Annotated design walk-through: a three-helix minibinder against a HepT-like protein

The site considered here poses a mixed chemical problem. A greasy patch, built from leucine, isoleucine, methionine, proline and alanine side chains, lies beside acidic glutamates and a loop with polar and glycine positions. A binder must cover the nonpolar surface and also answer the negative charge at its edges. The target is a HepT-like domain-containing protein from Eubacteriales, a relative of the toxins found in bacterial toxin–antitoxin pairs. Structures and outcomes alike were computed by comparing modelled complexes, not measured, so whether any of these designs really binds is unknown.

Target sequence: MNKSEYIALKARIEYELRNIDLIEKALEKEGLFPKPVSSRISGLDIDSDIARRAIGSYLHDYYSAVEKIASHVCRATGEGMPKGDDWHHQLIFNMTLELNGLRPRLFSIELLNLLNEFRGFRHVFRNVYGINIDSKKEIALLRKLFKTSKLLRRDIAAFLSIMDEALL

Starting binder, 74 residues: NPSKYSIEELEALVEKAARSSGGSGDDSVVIKRAMRRLEELKNSDDPEEKASLRSRLQFMLKVFRNQQEEERRQ

The predicted pose of the binder on its target:
């Protein structure tokens, strides 16, 4: 990866971090970030059908943005996207590895453990009727969201610091 | 693991990279950063800091060599 390709990668990472900022701001406006202190979203009970769908969509989009960051890194380094039915897990797991001569790690193990919970929920959310979305699981993830975002920003900053030093 | 270098090996790699630098502004900047990180590594008493500096320096030197090899093929 050359300097020009890294500048493009950095811009794509920052774009997805901006999408994560927007999700956090939307949840904060509803009293659900940094902690889910509200029992309501837009005047609806947090366990209502509409609220479960809305929260599920935010959690889905949050994880999708994080996974896109990993995908951008994977493509820019030329390490190749994982294949098979478990490729989502393999992608984020591979980001905990330092790949000699290609890249430092992107994610800490502590971040990976949290991301696996969001990935598990995203999988269920995509494969169930909305009436079957589990409100208790959604609230549990909302309680973890601030720590997940704090670790995510820390880990990405550390990755970018090393990449900037080597390539810029 | 053969992917980890001793401080002495890293010092030799930095010196080799400095000699192969053509005095280019970009190459000179990367080499100066590598020399700074090597000095920090040599002066650190903290095992966690040393491990981090070693990994960073190894990556910087590998990127530099890969860019040198790419330029040689053109």

In the starting model, the binder's helices 2 and 3 faced the target. On helix 2, R33 and R37 met the target's E165, R33 by a hydrogen bond to its backbone and R37 by a salt bridge. On helix 3, R56 lay against I162 and also formed a salt bridge with E165. F59 sat in the middle of the greasy patch, touching L102, R103, P104, I162, M163 and A166. M60 covered E165 and A166, K62 rested on G101, and V63 lay against A166 and L167. This was the first parent sequence; each design below was compared with the parent sequence of its moment.

Scoring of R33L/R37Y/F59W against the target placed it far below the parent sequence, by prediction. R33 and R37 on helix 2 had both engaged E165, while F59 on helix 3 had filled the greasy patch. The model could not place the new side chains reliably, so there were no new contacts to read. A likely reason is the loss of two positive charges facing E165, though the tryptophan cannot be cleared of blame. The parent sequence stayed as it was.

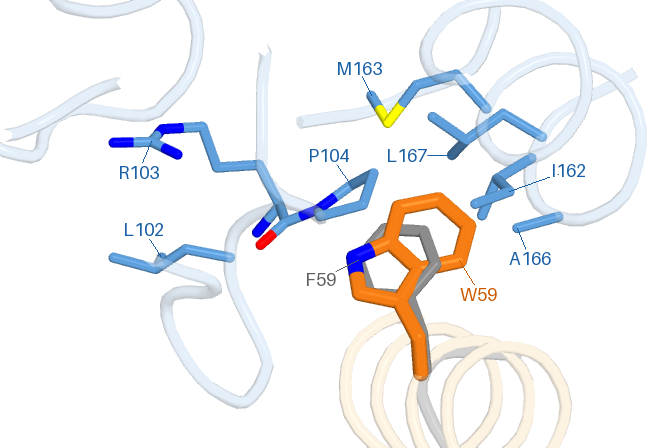
F59W laid onto the earlier design's pose, with the old side chain gray, the new one orange and target residues L102, R103, P104, I162, M163, A166 and L167 blue. Each close-up shows one of several predicted models, with close polar atoms joined by dashes; the text counts only contacts that most of the models share.

The predicted affinity conferred by S3M/R56M/F59Y trailed that of the parent sequence by a wide margin. S3, in a binder loop, had only grazed the target's N100. R56 had paired with E165 and lain on I162, and F59 had covered the greasy patch. Again no dependable placement emerged. Methionine can still offer nonpolar bulk to I162 but has no charge for E165, which may explain part of the loss. The parent sequence was kept.

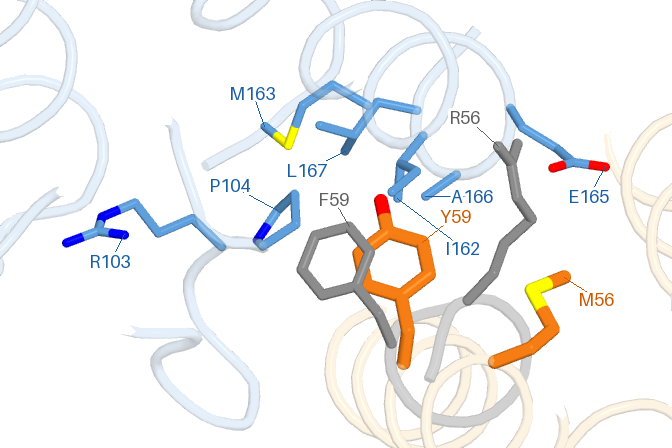
F59Y and R56M laid onto the earlier design's pose, with target residues R103, P104, I162, M163, E165, A166 and L167.

Introducing V30G/F59P into the binder sharply decreased its predicted affinity for the target. V30, on helix 2, had made slight contact with A166; F59 was the central nonpolar contact on helix 3. Neither new residue could be located with any certainty. Proline generally disrupts the middle of a helix, and glycine loosens one, so the binder's own shape may have suffered. The parent sequence did not change.

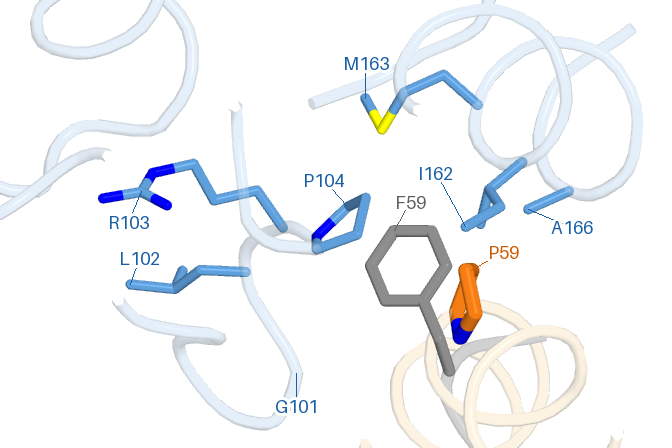
F59P laid onto the earlier design's pose, with target residues G101, L102, R103, P104, I162, M163 and A166.

In the S55T/R56Q/F59V variant, recognition of the target was predicted to be much poorer. All three positions are on helix 3: S55 had lightly touched E98, R56 had bridged to E165, and F59 had spanned the patch. The modelled complex was too uncertain to show what replaced those contacts. Valine is nonpolar but much smaller than phenylalanine, so it probably left some of the patch uncovered, while glutamine gave up the charge at 56. The parent sequence was retained.

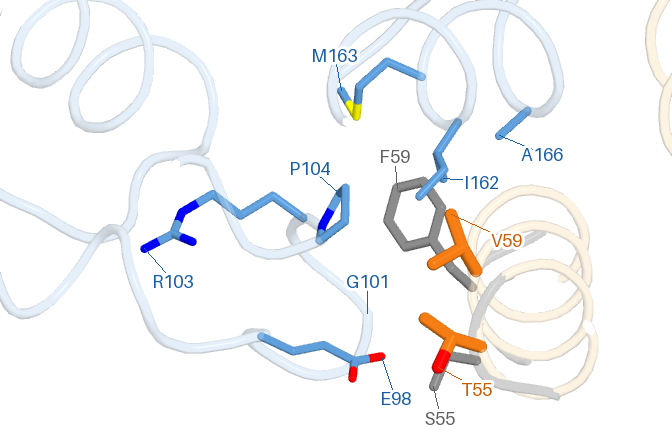
F59V and S55T laid onto the earlier design's pose, with target residues E98, G101, R103, P104, I162, M163 and A166.

Computationally, the binder carrying S55A/Q67L bound unfavorably compared with the parent sequence, though this drop was less severe. S55 lost its light touch on E98. Q67, near the end of helix 3, had brushed M1 and L167; as leucine it lay against N2 instead. Elsewhere, R33 gained a hydrogen bond to the backbone of L168, and N66 one to the backbone of G101. Nonpolar leucine is a poor match for polar N2, which may have contributed, but the contacts as a whole do not account for the loss. The parent sequence carried on.

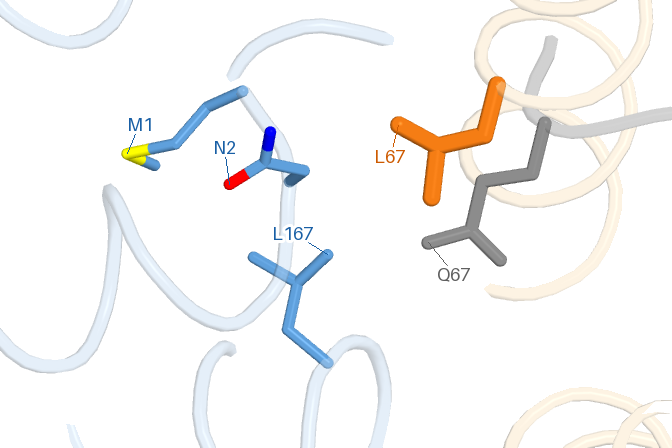
Q67L, with target residues M1, N2 and L167.

For R37L/M60E/Q67I, the model expected binding to fall sharply. R37 had formed a salt bridge with E165 from helix 2, M60 had covered E165 and A166 from helix 3, and Q67 had only skimmed M1 and L167. No trustworthy pose was available for the new side chains. The likeliest problem is charge: a positive residue was removed near E165 and a negative one added. The parent sequence remained in place.

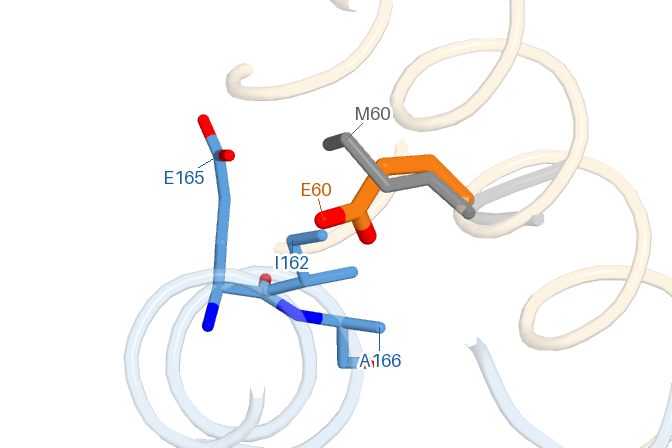
M60E laid onto the earlier design's pose, with target residues I162, E165 and A166.

Scoring of R37P/R56Q/M60F against the target placed it below the parent sequence, again as a prediction. Here the contacts could be read. P37 no longer touched the target, Q56 kept I162 but lost the salt bridge with E165, and F60 still covered E165 and A166. V30 settled against A166, R36 against E165, and S55 formed a hydrogen bond to N100. These gains apparently did not repay the two lost salt bridges with E165. The parent sequence held.

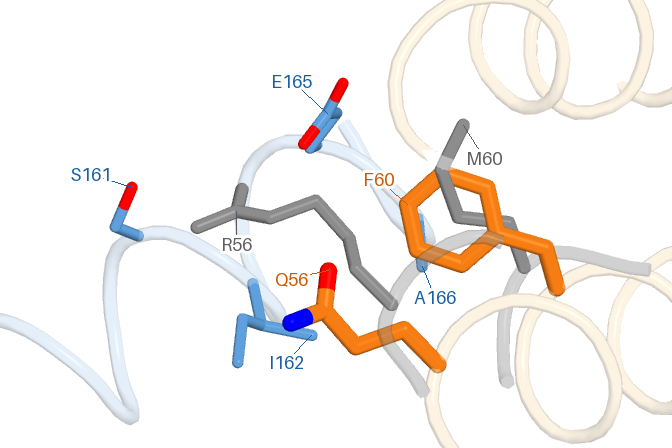
M60F and R56Q, with target residues S161, I162, E165 and A166.

The predicted affinity conferred by F59E/K62R trailed that of the parent sequence by a large amount. Both sites are on helix 3, F59 over the greasy patch and K62 against G101. The model gave no reliable position for either new residue. K62R preserved the positive charge, whereas F59E put a negative charge where the target offers mostly nonpolar surface, and that mismatch is the more plausible cause. The parent sequence was unchanged.

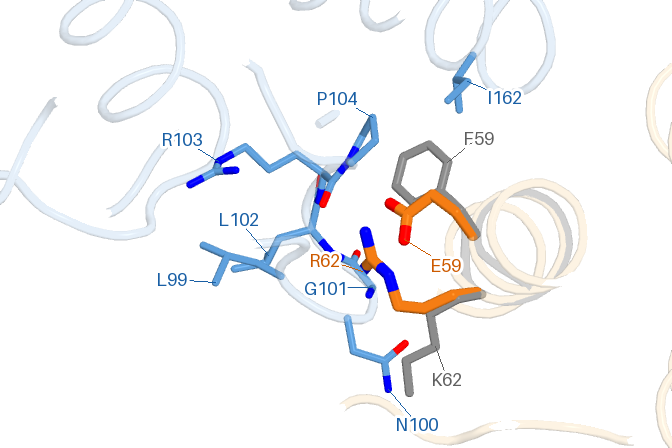
F59E and K62R laid onto the earlier design's pose, with target residues L99, N100, G101, L102, R103, P104 and I162.

Introducing R33I/F59M/V63A into the binder greatly decreased its predicted affinity for the target. R33 had hydrogen-bonded to the backbone of E165, F59 had covered the patch, and V63, further along helix 3, had touched A166 and L167. The resulting complex could not be modelled dependably. Isoleucine cannot supply the polar, charged group that R33 offered E165, which may be one reason; the other two replacements may have added to it. The parent sequence was kept.

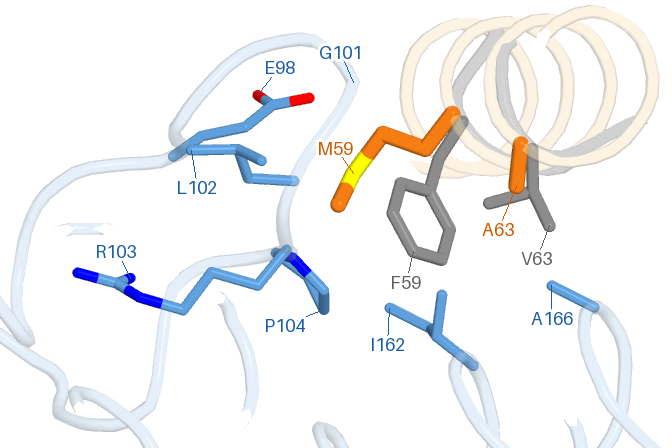
F59M and V63A laid onto the earlier design's pose, with target residues E98, G101, L102, R103, P104, I162 and A166.

In the R56N/Q67E variant, recognition of the target was predicted to be much poorer. R56 had combined contact with I162 and a salt bridge to E165, while Q67 had been marginal, near M1 and L167. The new contacts could not be assigned. Asparagine is shorter than arginine and uncharged, so it could not restore the pairing with E165. The added negative charge at 67 remains a second possible culprit. The parent sequence stood.

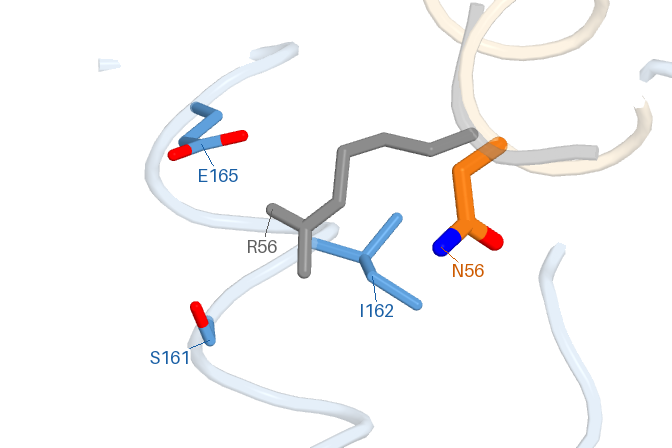
R56N, with target residues S161, I162 and E165.

Computationally, the binder carrying R37N/R56L bound far less favorably than the parent sequence. These two arginines, one on helix 2 and one on helix 3, had both formed salt bridges with E165. The model offered no firm placement afterwards. Neither asparagine nor leucine carries a charge, so E165 probably lost much of its electrostatic partnership, even though leucine could still suit nearby I162. The parent sequence continued unaltered.

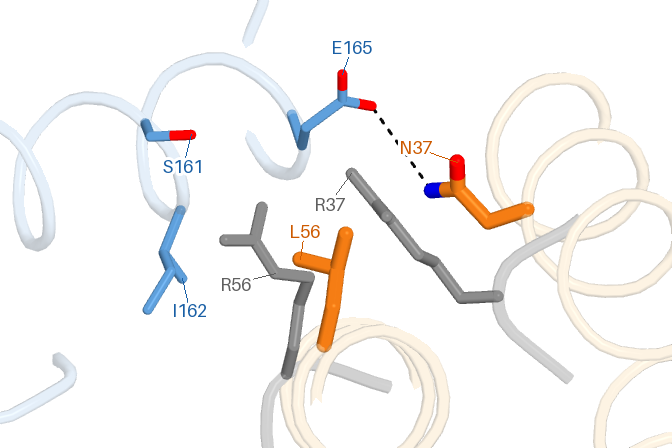
R56L and R37N, with target residues S161, I162 and E165.

For V30Y/F59N/M60G, the model expected binding to fall sharply. V30 had made a slight contact with A166, F59 had covered the greasy patch, and M60 had lain over E165 and A166. No usable pose followed. Asparagine is polar and glycine has no side chain, so helix 3 probably lost the nonpolar bulk it had presented. The effect of tyrosine at 30 cannot be separated. The parent sequence was retained.

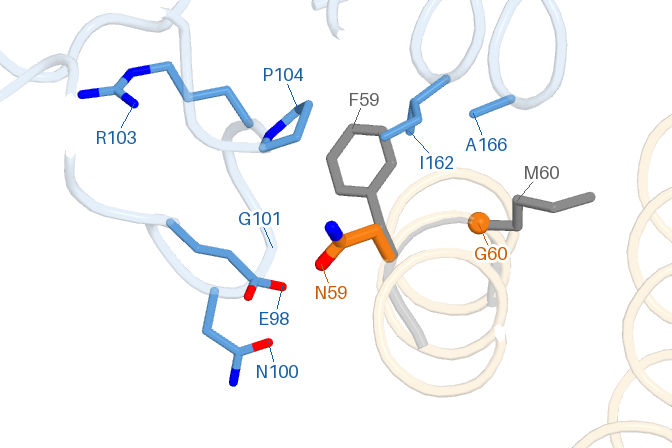
F59N and M60G laid onto the earlier design's pose, with target residues E98, N100, G101, R103, P104, I162 and A166.

Scoring of S6T/V30L/K62G against the target placed it above the parent sequence, by prediction. S6, in a loop, had no steady contact before or after. L30 now lay firmly against A166, where V30 had only grazed it. G62 kept just a trace of K62's contact with G101, and R56 gained a hydrogen bond to the backbone of S161. Leucine's larger nonpolar side chain plausibly helped at A166, though the three replacements were not tested apart. This design became the parent sequence.

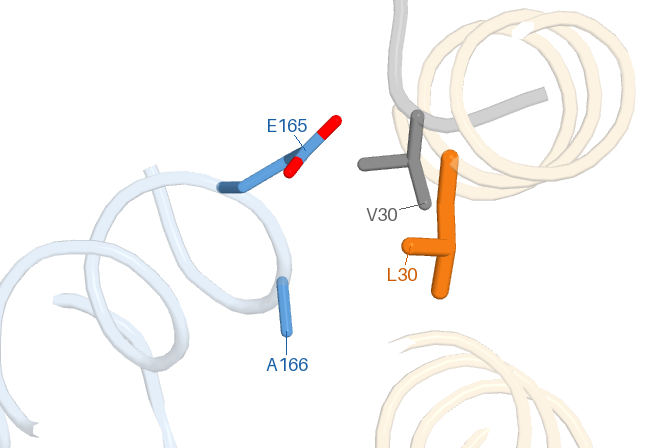
V30L, with target residues E165 and A166.

The predicted affinity conferred by A51E/F59Y exceeded that of the new parent sequence by a wide margin. A51, on helix 3, had made no steady contact; E51 came close to E98, a like charge that should be unfavorable by itself. Y59 kept every contact that F59 had made across the patch. Nearby, R54 gained a salt bridge with E98, a plausible source of the improvement, although the two replacements cannot be credited separately. F59Y had also appeared beside S3M and R56M in a much poorer design, so its company evidently matters. This design became the parent sequence.

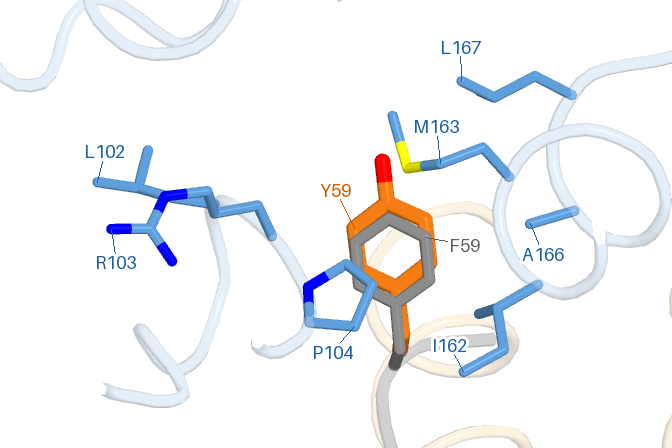
F59Y, with target residues L102, R103, P104, I162, M163, A166 and L167.

Introducing Y5F/S55N/V63M into the binder sharply decreased its predicted affinity for the target. Y5, in a loop, had lightly touched N100; S55 had by now formed a hydrogen bond to E98; V63 had lain against A166 and L167. The new side chains had no dependable placement. Methionine is larger than valine and may have fitted less well against A166 and L167, but the contacts do not settle which replacement did the damage. The parent sequence was kept.

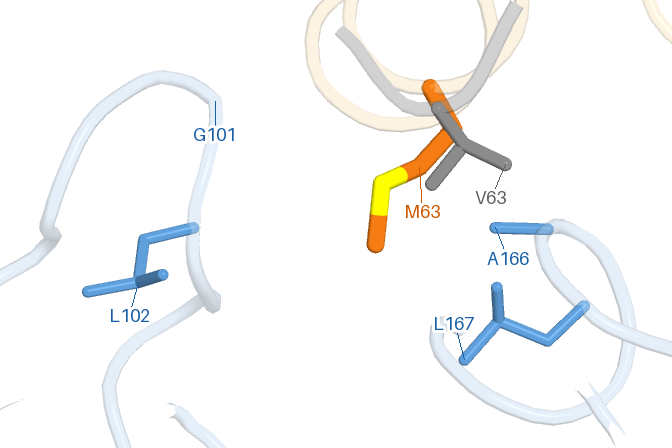
V63M, with target residues G101, L102, A166 and L167.

The best predicted design therefore carried S6T, V30L, A51E, F59Y and K62G, and ranked far above the starting binder.

Final binder sequence: NPSKYTIEELEALVEKAARSSGGSGDDSVLIKRAMRRLEELKNSDDPEEKESLRSRLQYMLGVFRNQQEEERRQ

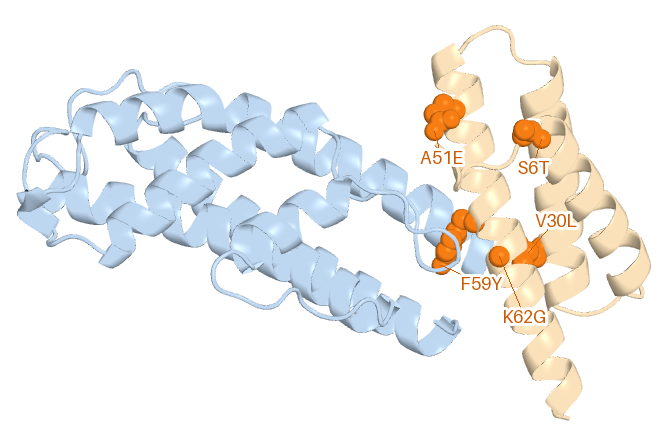
The whole final complex, with the target pale blue, the binder pale orange and the side chains that differ from the start shown as orange spheres.

Taken together, the predictions favor a binder that pairs a nonpolar center with a positive rim. Position 59 is the center: phenylalanine and tyrosine both covered the patch formed by L102, P104, I162, M163 and A166, while every design with proline, valine, glutamate, methionine or asparagine there scored far worse. An aromatic ring was not sufficient, since tryptophan and tyrosine also appeared in poor designs that had lost arginines. Around it, leucine at 30, methionine at 60 and valine at 63 supply nonpolar contact near A166.

The rim calls for positive charge. R33, R36, R37 and R56 gather around the target's E165, and R54 pairs with E98, where S55 adds a hydrogen bond. No design that replaced R33, R37 or R56 improved, whatever the substitute. What the predictions advise against is giving up those arginines, placing polar or charged residues at 59, or adding negative charge near E165. These remain cautious lessons, because every design combined several replacements. K62 seems more dispensable, since glycine there was part of an improved design, and the changes tried at 67 never accompanied a gain.